Antibody Fv mutants against an archaeal ATP-cone domain-containing protein

Target, an ATP-cone domain-containing protein from Archaea: MTQVIKRGGKRRQAFSPSKIRDAIRKTAKEAGFSPSKVEETVKEVGNGVIDFFGKKKVVKSVDIRRSVLGRLGRKAKVLASKWKSFERKKSGRF

Starting Fv, with VH and VL each numbered sequentially: VH: QVQLVQSGAEVKKPGASVKVSCKGSGYIFTYNGIHWVRQAPGQRLEWIGEIQPVDLFTRYNQKFKGRVTLTVDISASTAYMELSSLRSEDTAVYYCARGPMWDSELDIWGQGTLVTVSS VL: DVVMTQSPLSLPVTPGEPASISCRSSQSLLYSGGYNSLNWYLQKPGQSPQLLIYGASNRASGVPDRFSGSGSGTDFTLKISRVEAEDVGVYYCMQDLDAPLTFGQGTKVEIK

The predicted pose of the binder on its target:
Amino acid sequence: MTQVIKRGGKRRQAFSPSKIRDAIRKTAKEAGFSPSKVEETVKEVGNGVIDFFGKKKVVKSVDIRRSVLGRLGRKAKVLASKWKSFERKKSGRF
Amino acid sequence: QVQLVQSGAEVKKPGASVKVSCKGSGYIFTYNGIHWVRQAPGQRLEWIGEIQPVDLFTRYNQKFKGRVTLTVDISASTAYMELSSLRSEDTAVYYCARGPMWDSELDIWGQGTLVTVSS
Amino acid sequence: DVVMTQSPLSLPVTPGEPASISCRSSQSLLYSGGYNSLNWYLQKPGQSPQLLIYGASNRASGVPDRFSGSGSGTDFTLKISRVEAEDVGVYYCMQDLDAPLTFGQGTKVEIK
């Protein structure tokens, strides 16, 4: 089971595909995407991140967040902007 | 000093494949993206695609869909572009270029690799 | 695909004089936050391209201040305040808003 190292190396959490998908879904909804485009975004961005990080034993949460942000921006610039805004308002993490 | 050094010129027949290498030095390879751009004689620059070594994300110009594959060997700080089913119109100079992670300001370019496709 | 159109395609210049190159995109390159996804490159004879301007108006590291970029949305301009002999080559604009990344036709600047 992949373990996620939080900032400073002090905490570890289990890797959570559902948390990653839910955060992407929320971001795409806030960007005004249609329901089908929201799920396309979740699949396209989420599966890439989950496939890459989920095969490793230990990962850093900052690397996951950077990957999600980058892939969102490559899908549409507005997604990256909404993701940054979402992270500032919420202390939630994966 | 930051640089990208590409493999040497290639001559290929139609239908063959070519794999061009691009070795980065003087910087942290995973902190930057690698893009591939070609230039046919007398023509404009044409973007082929990008790879992000940090998580192996790729995206491609749809024009090359199914014919191009971008890969990296992180331990060797080397990116590769493989183009298959070559045609005479694929004759061009192929460049690798680095940009910031998840960005596209291509600040360092390789020296270029001439690929000639002739029957 | 976003079509990038440059004018002029050939620009003979006299050293010491100003030069101006226009670039037009088929769709707006401005996105939220006010950033224009437009870059300028110079390809000197026999060389690889080099980055001059990013974000429409920001000079890349080491680029002389005689180069300046301006414009927004669909219309952009590169200006050279006083052309020098080393400035000869082909200038390209490039958009990086949407894939595929696309370049203009190029503007060949040469000394007359």
């Amino acid at each position: 089971m992949t373990q996620v190292i939080k900032r400073g190396g002090k905490r570890r959490q289990a890797f959570s595909p559902s948390k990653i998908r839910d955060a992407i879904r929320k971001t795409a909804k806030e960007a005004g995407f249609s329901p089908s485009k929201v799920e396309e975004t979740v699949k396209e961005v989420g599966n890439g991140v989950i496939d890459f990080f989920g095969k490793k034993k230990v990962v850093k949460s900052v690397d996951i967040r950077r990957s999600v942000l980058g892939r969102l921006g490559r899908k549409a610039k507005v997604l990256a902007s909404k993701w940054k805004s979402f992270e500032r308002k919420k202390s939630g993490r994966f | 000093q930051v640089q990208l050094v590409q493999s040497g010129a290639e001559v290929k027949k139609p239908g063959a494949s070519v794999k061009v290498s691009c070795k980065g030095s003087g910087y942290i390879f995973t902190y930057n993206g690698i893009h591939w751009v070609r230039q046919a004689p007398g023509q404009r620059l044409e973007w082929i695609g990008e790879i992000q070594p940090v998580d192996l994300f790729t995206r491609y110009n749809q024009k090359f869909k199914g014919r191009v594959t971008l890969t990296v060997d992180i331990s060797a700080s080397t990116a590769y572009m493989e183009l298959s089913s070559l045609r005479s119109e694929d004759t061009a100079v192929y460049y690798c270029a680095r940009g910031p992670m998840w960005d596209s300001e291509l600040d360092i370019w390789g020296q270029g690799t001439l690929v000639t496709v002739s029957s | 695909d976003v079509v990038m159109t440059q004018s002029p395609l050939s620009l003979p210049v006299t050293p010491g004089e100003p030069a101006s190159i226009s670039c037009r995109s088929s769709q707006s390159l401005l996105y939220s936050g006010g950033y224009n996804s437009l870059n300028w490159y110079l390809q000197k004879p026999g060389q690889s391209p080099q980055l001059l301007i990013y974000g429409a108006s920001n000079r890349a590291s080491g680029v002389p201040d005689r180069f300046s970029g301006s414009g927004s949305g669909t219309d952009f301009t590169l200006k050279i305040s006083r052309v020098e002999a080393e400035d000869v080559g082909v200038y390209y604009c490039m958009q990086d808003l949407d894939a595929p990344l696309t370049f203009g036709q190029g503007t060949k600047v040469e000394i007359k």

All structures and binding changes described here were predicted by a computational model, not measured.

1. The first mutation was VH D103S. The starting Fv could not be placed reliably on the target, so no contacts could be assigned to VH Asp103. The mutant scored far above the start and became the reference, the design on which further mutants were built. VH Ser103 only grazed target Arg74 and Lys77, which did not explain so large a gain.

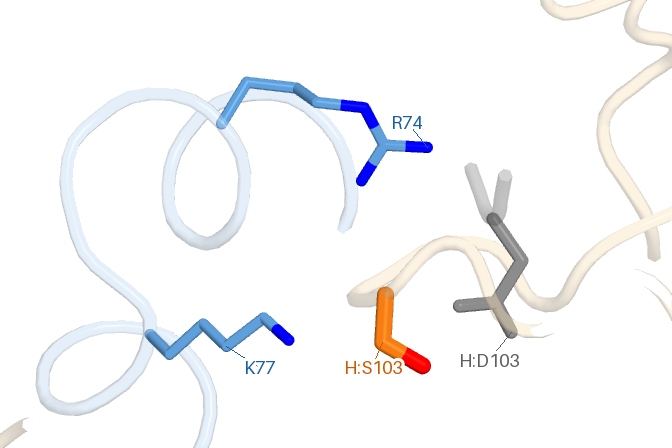
VH D103S beside target Arg74 and Lys77, with the old side chain in gray, the new one in orange and target residues in blue. Throughout, dashed lines are the polar contacts of just the one model drawn; the text follows the consensus of the predictions, so the two can differ.

2. VH D55K replaced an aspartate that lay against target Phe52, Phe53 and Ser67, hydrogen-bonded to Ser67 and formed a salt bridge with Arg71. The mutation was predicted to impair binding severely, and no reliable complex emerged. Lysine probably forfeited the polar contacts and brought a positive charge close to target Arg71.

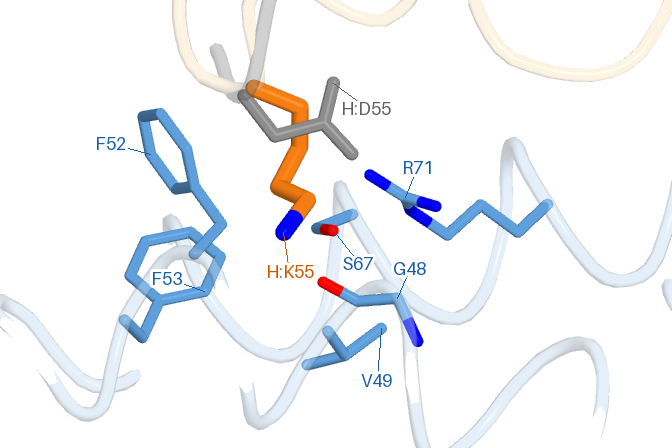
VH D55K laid onto the reference's pose, with target Phe52, Phe53, Ser67 and Arg71.

3. VH V54G removed a side chain that rested on target Asp63, Arg66 and Ser67. This mutant scored far below the reference, and its position on the target was uncertain. The compact valine likely provided a close fit to the helix that glycine could not.

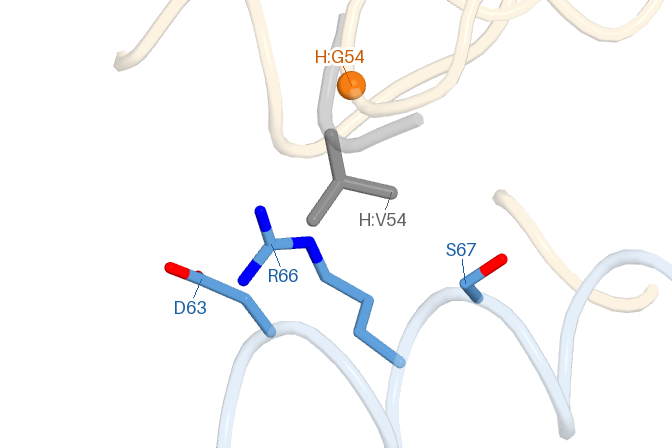
VH V54G with target Asp63, Arg66 and Ser67.

4. VH G33F added an aromatic ring in CDR-H1, where glycine had made no consistent target contact. Predicted binding improved greatly, and the mutant became the reference. VH Phe33 packed against target Gly70 and Arg74. Hydrogen bonds appeared from VH Gln52 to the backbone of target Ser67, and from VH Ser104 and the VH Ser103 backbone to target Arg74, while VL Ser32 lost contact with target Val78. The ring probably filled the space over Gly70, which has no side chain, and steadied the neighboring loops.

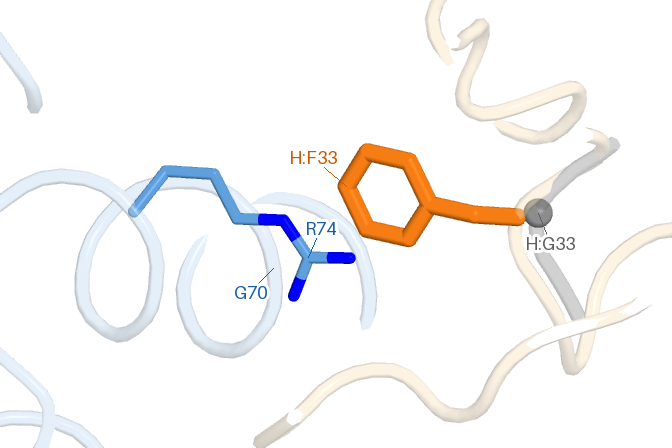
VH G33F with target Gly70 and Arg74.

5. VL L97P changed a CDR-L3 leucine that only brushed target Lys77. The mutant scored level with the reference and was not kept. Proline touched Lys77 just as lightly, and VL Tyr31 lost its contact with target Val78. The side chain at this position seemed to contribute little.

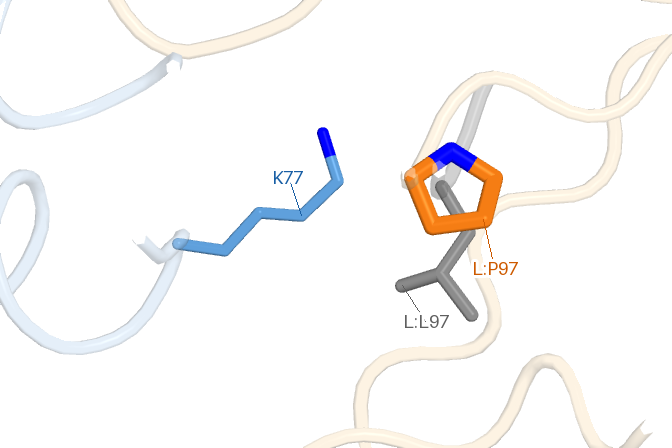
VL L97P with target Lys77.

6. VH F57E put a carboxylate in place of a ring that lay against target Arg71 and Arg74. The result fell far below the reference. Glutamate kept contact with both arginines and formed salt bridges with them, but VH Ser103 and Ser104 lost their hydrogen bonds to Arg74, and VL Tyr31 came off target Val78. Charge pairing apparently could not replace a broad aromatic face against these arginines.

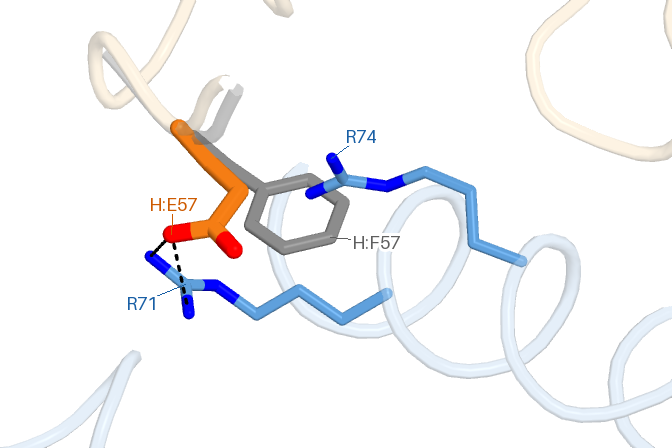
VH F57E with target Arg71 and Arg74.

7. VH R59L replaced an arginine that packed against target Arg74 despite their like charges. Predicted binding was essentially unchanged, and the reference stayed. Leucine preserved the packing without the repulsion, which suggested that the charge here mattered little on balance.

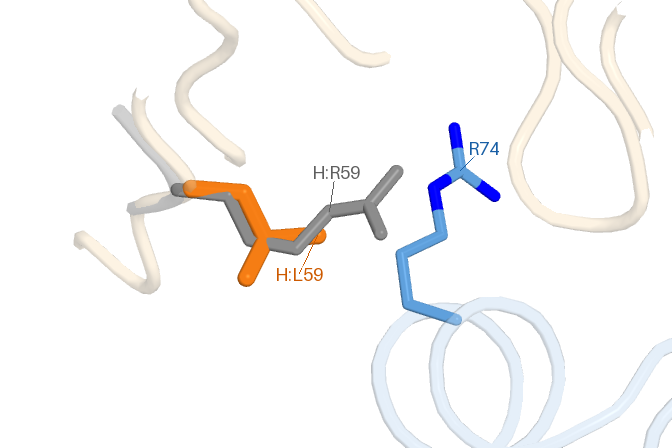
VH R59L with target Arg74.

8. VH D55Y exchanged the aspartate that contacted target Phe52, Phe53, Ser67 and Arg71 for an aromatic residue. The mutant scored far below the reference and had no dependable placement on the target. Since both tyrosine and lysine fared badly, the site probably needed a small, acidic side chain able to engage Ser67 and Arg71 together.

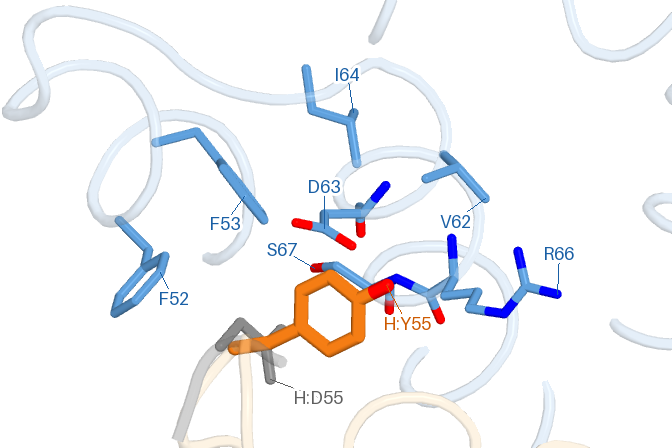
VH D55Y laid onto the reference's pose, with target Phe52, Phe53, Asp63, Arg66 and Ser67.

9. VH S103N altered a serine whose backbone hydrogen-bonded to target Arg74. It made no appreciable difference to predicted binding, so serine was retained. Asparagine kept the backbone bond and added a hydrogen bond to target Lys77, while VL Tyr31 lost contact with target Val78. A bond made through the backbone may explain why either small neutral residue served.

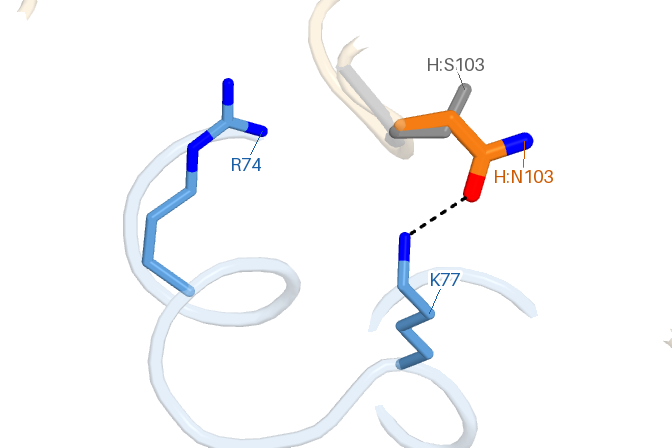
VH S103N with target Arg74 and Lys77.

10. VH F57W enlarged the ring resting on target Arg71 and Arg74. This mutant scored about the same as the reference and was not carried forward. Tryptophan covered the same arginines, consistent with a site that favored an aromatic surface but gained nothing from a larger one.

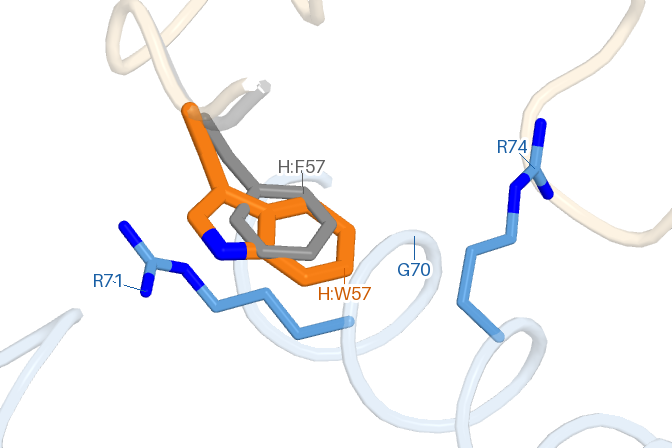
VH F57W with target Gly70, Arg71 and Arg74.

11. VH R59Y put tyrosine where the binder's arginine had leaned on target Arg74. The mutation was predicted to impair binding. Tyrosine made no lasting target contact, the VH Ser103 backbone lost its bond to Arg74, and VL Tyr31 no longer touched target Val78. A rigid ring may have fitted beside Arg74 less easily than an aliphatic chain.

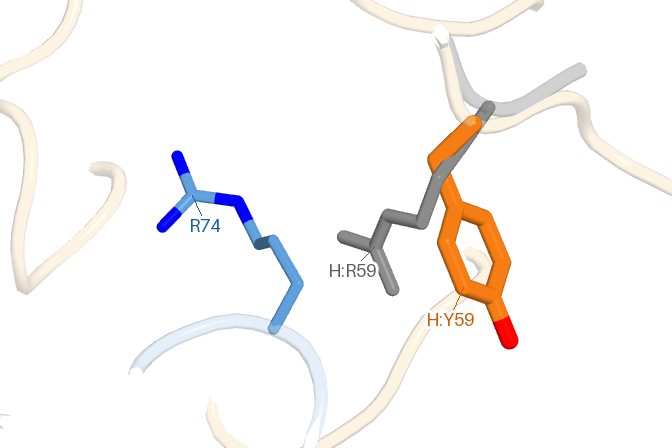
VH R59Y with target Arg74.

12. VH Q52L removed an amide that hydrogen-bonded to the backbone of target Ser67. The mutant was on a par with the reference, which was retained. Leucine made only glancing contact with target Arg66 and Gly70, while VH Tyr31 gained a hydrogen bond to target Asp63. The glutamine's bond was either dispensable or offset by the new one.

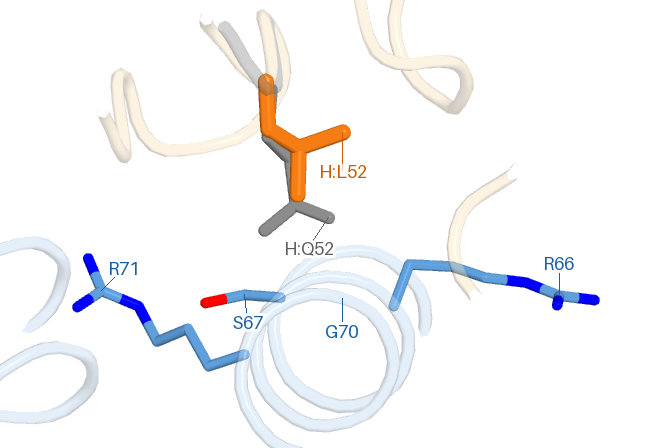
VH Q52L with target Arg66, Ser67, Gly70 and Arg71.

13. VH V54Y substituted a large ring for the valine, which in this reference sat against target Asp63 and Ser67. Predicted binding was sharply impaired. Tyrosine reached target Phe52, Phe53 and Asp63, but VH Leu56 lost its packing against Phe52, and VH Gln52 lost its bond to the Ser67 backbone. The ring probably displaced its CDR-H2 neighbors. Together with the glycine mutant, this pointed to a narrow size preference.

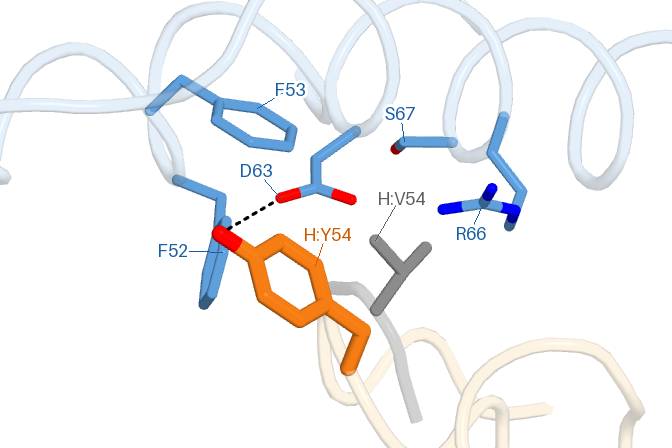
VH V54Y with target Phe52, Phe53, Asp63, Arg66 and Ser67.

14. VH R59W introduced tryptophan in place of the arginine adjoining target Arg74. It scored below the reference. Tryptophan still packed against Arg74, but as with tyrosine, the VH Ser103 backbone bond to Arg74 and the VL Tyr31 contact with target Val78 disappeared. Because leucine had been tolerated, aromatic bulk was a likelier cause than the loss of charge.

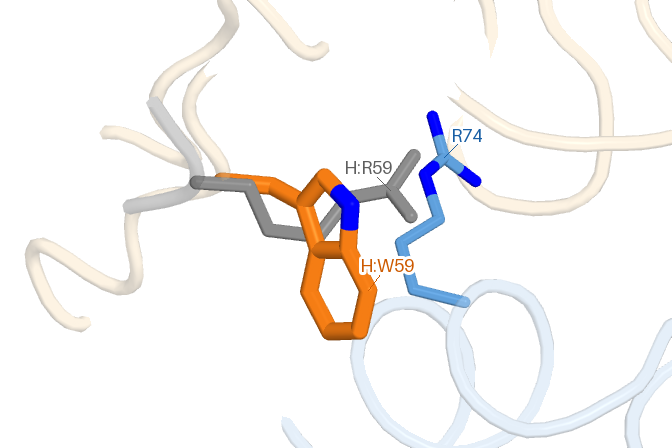
VH R59W with target Arg74.

15. VL Y35N shortened a CDR-L1 residue that lightly touched target Lys77. The mutation was predicted to improve binding, and this mutant became the reference. Asparagine had no stable target contact, and VL Ser32 took over from VL Tyr31 in packing against target Val78. The smaller residue may have let the loop settle differently, although the contacts alone did not establish why that helped.

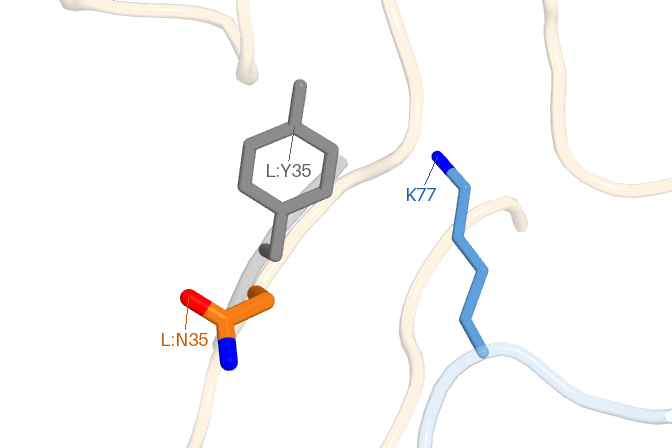
VL Y35N with target Lys77.

The best design overall carried VH D103S, VH G33F and VL Y35N. It scored far above the start, and its interface was predicted with confidence.

Final Fv: VH: QVQLVQSGAEVKKPGASVKVSCKGSGYIFTYNFIHWVRQAPGQRLEWIGEIQPVDLFTRYNQKFKGRVTLTVDISASTAYMELSSLRSEDTAVYYCARGPMWSSELDIWGQGTLVTVSS VL: DVVMTQSPLSLPVTPGEPASISCRSSQSLLYSGGNNSLNWYLQKPGQSPQLLIYGASNRASGVPDRFSGSGSGTDFTLKISRVEAEDVGVYYCMQDLDAPLTFGQGTKVEIK

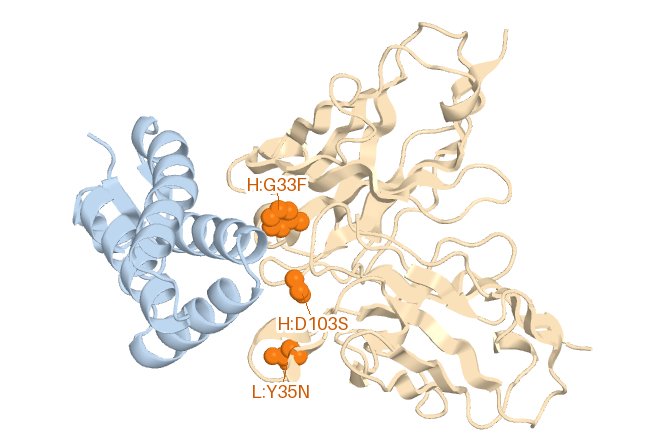
The whole final complex, with the target in pale blue, the binder in pale orange and the side chains that differ from the start as orange spheres.

The predictions favored a binder that covered the target's helical face and surrounded its Arg74. That meant phenylalanine at VH 33, over target Gly70 and Arg74, and phenylalanine or tryptophan at VH 57, against target Arg71 and Arg74. Target Arg74 also formed a salt bridge with VH Glu50 and hydrogen bonds with VH Ser104 and the backbones of VH Pro100, Met101 and Ser103. At VH 103, neutral serine or asparagine was preferred to aspartate.

Nearby, the modelled interface relied on a compact valine at VH 54 and on aspartate at VH 55, paired with target Ser67 and Arg71. VH Leu56 packed against target Phe52, VH Met101 and Trp102 covered target Leu69, and VL Tyr31, Ser37 and Asp96 held target Lys77, although none of these positions was varied. Asparagine was favored over tyrosine at VL 35, while leucine at VH 52 or VH 59 and proline at VL 97 made little difference.

The predictions argued against glycine or tyrosine at VH 54, lysine or tyrosine at VH 55, and large aromatic residues at VH 59. They also disfavored trading the ring at VH 57 for glutamate, even though that added salt bridges to this positively charged surface.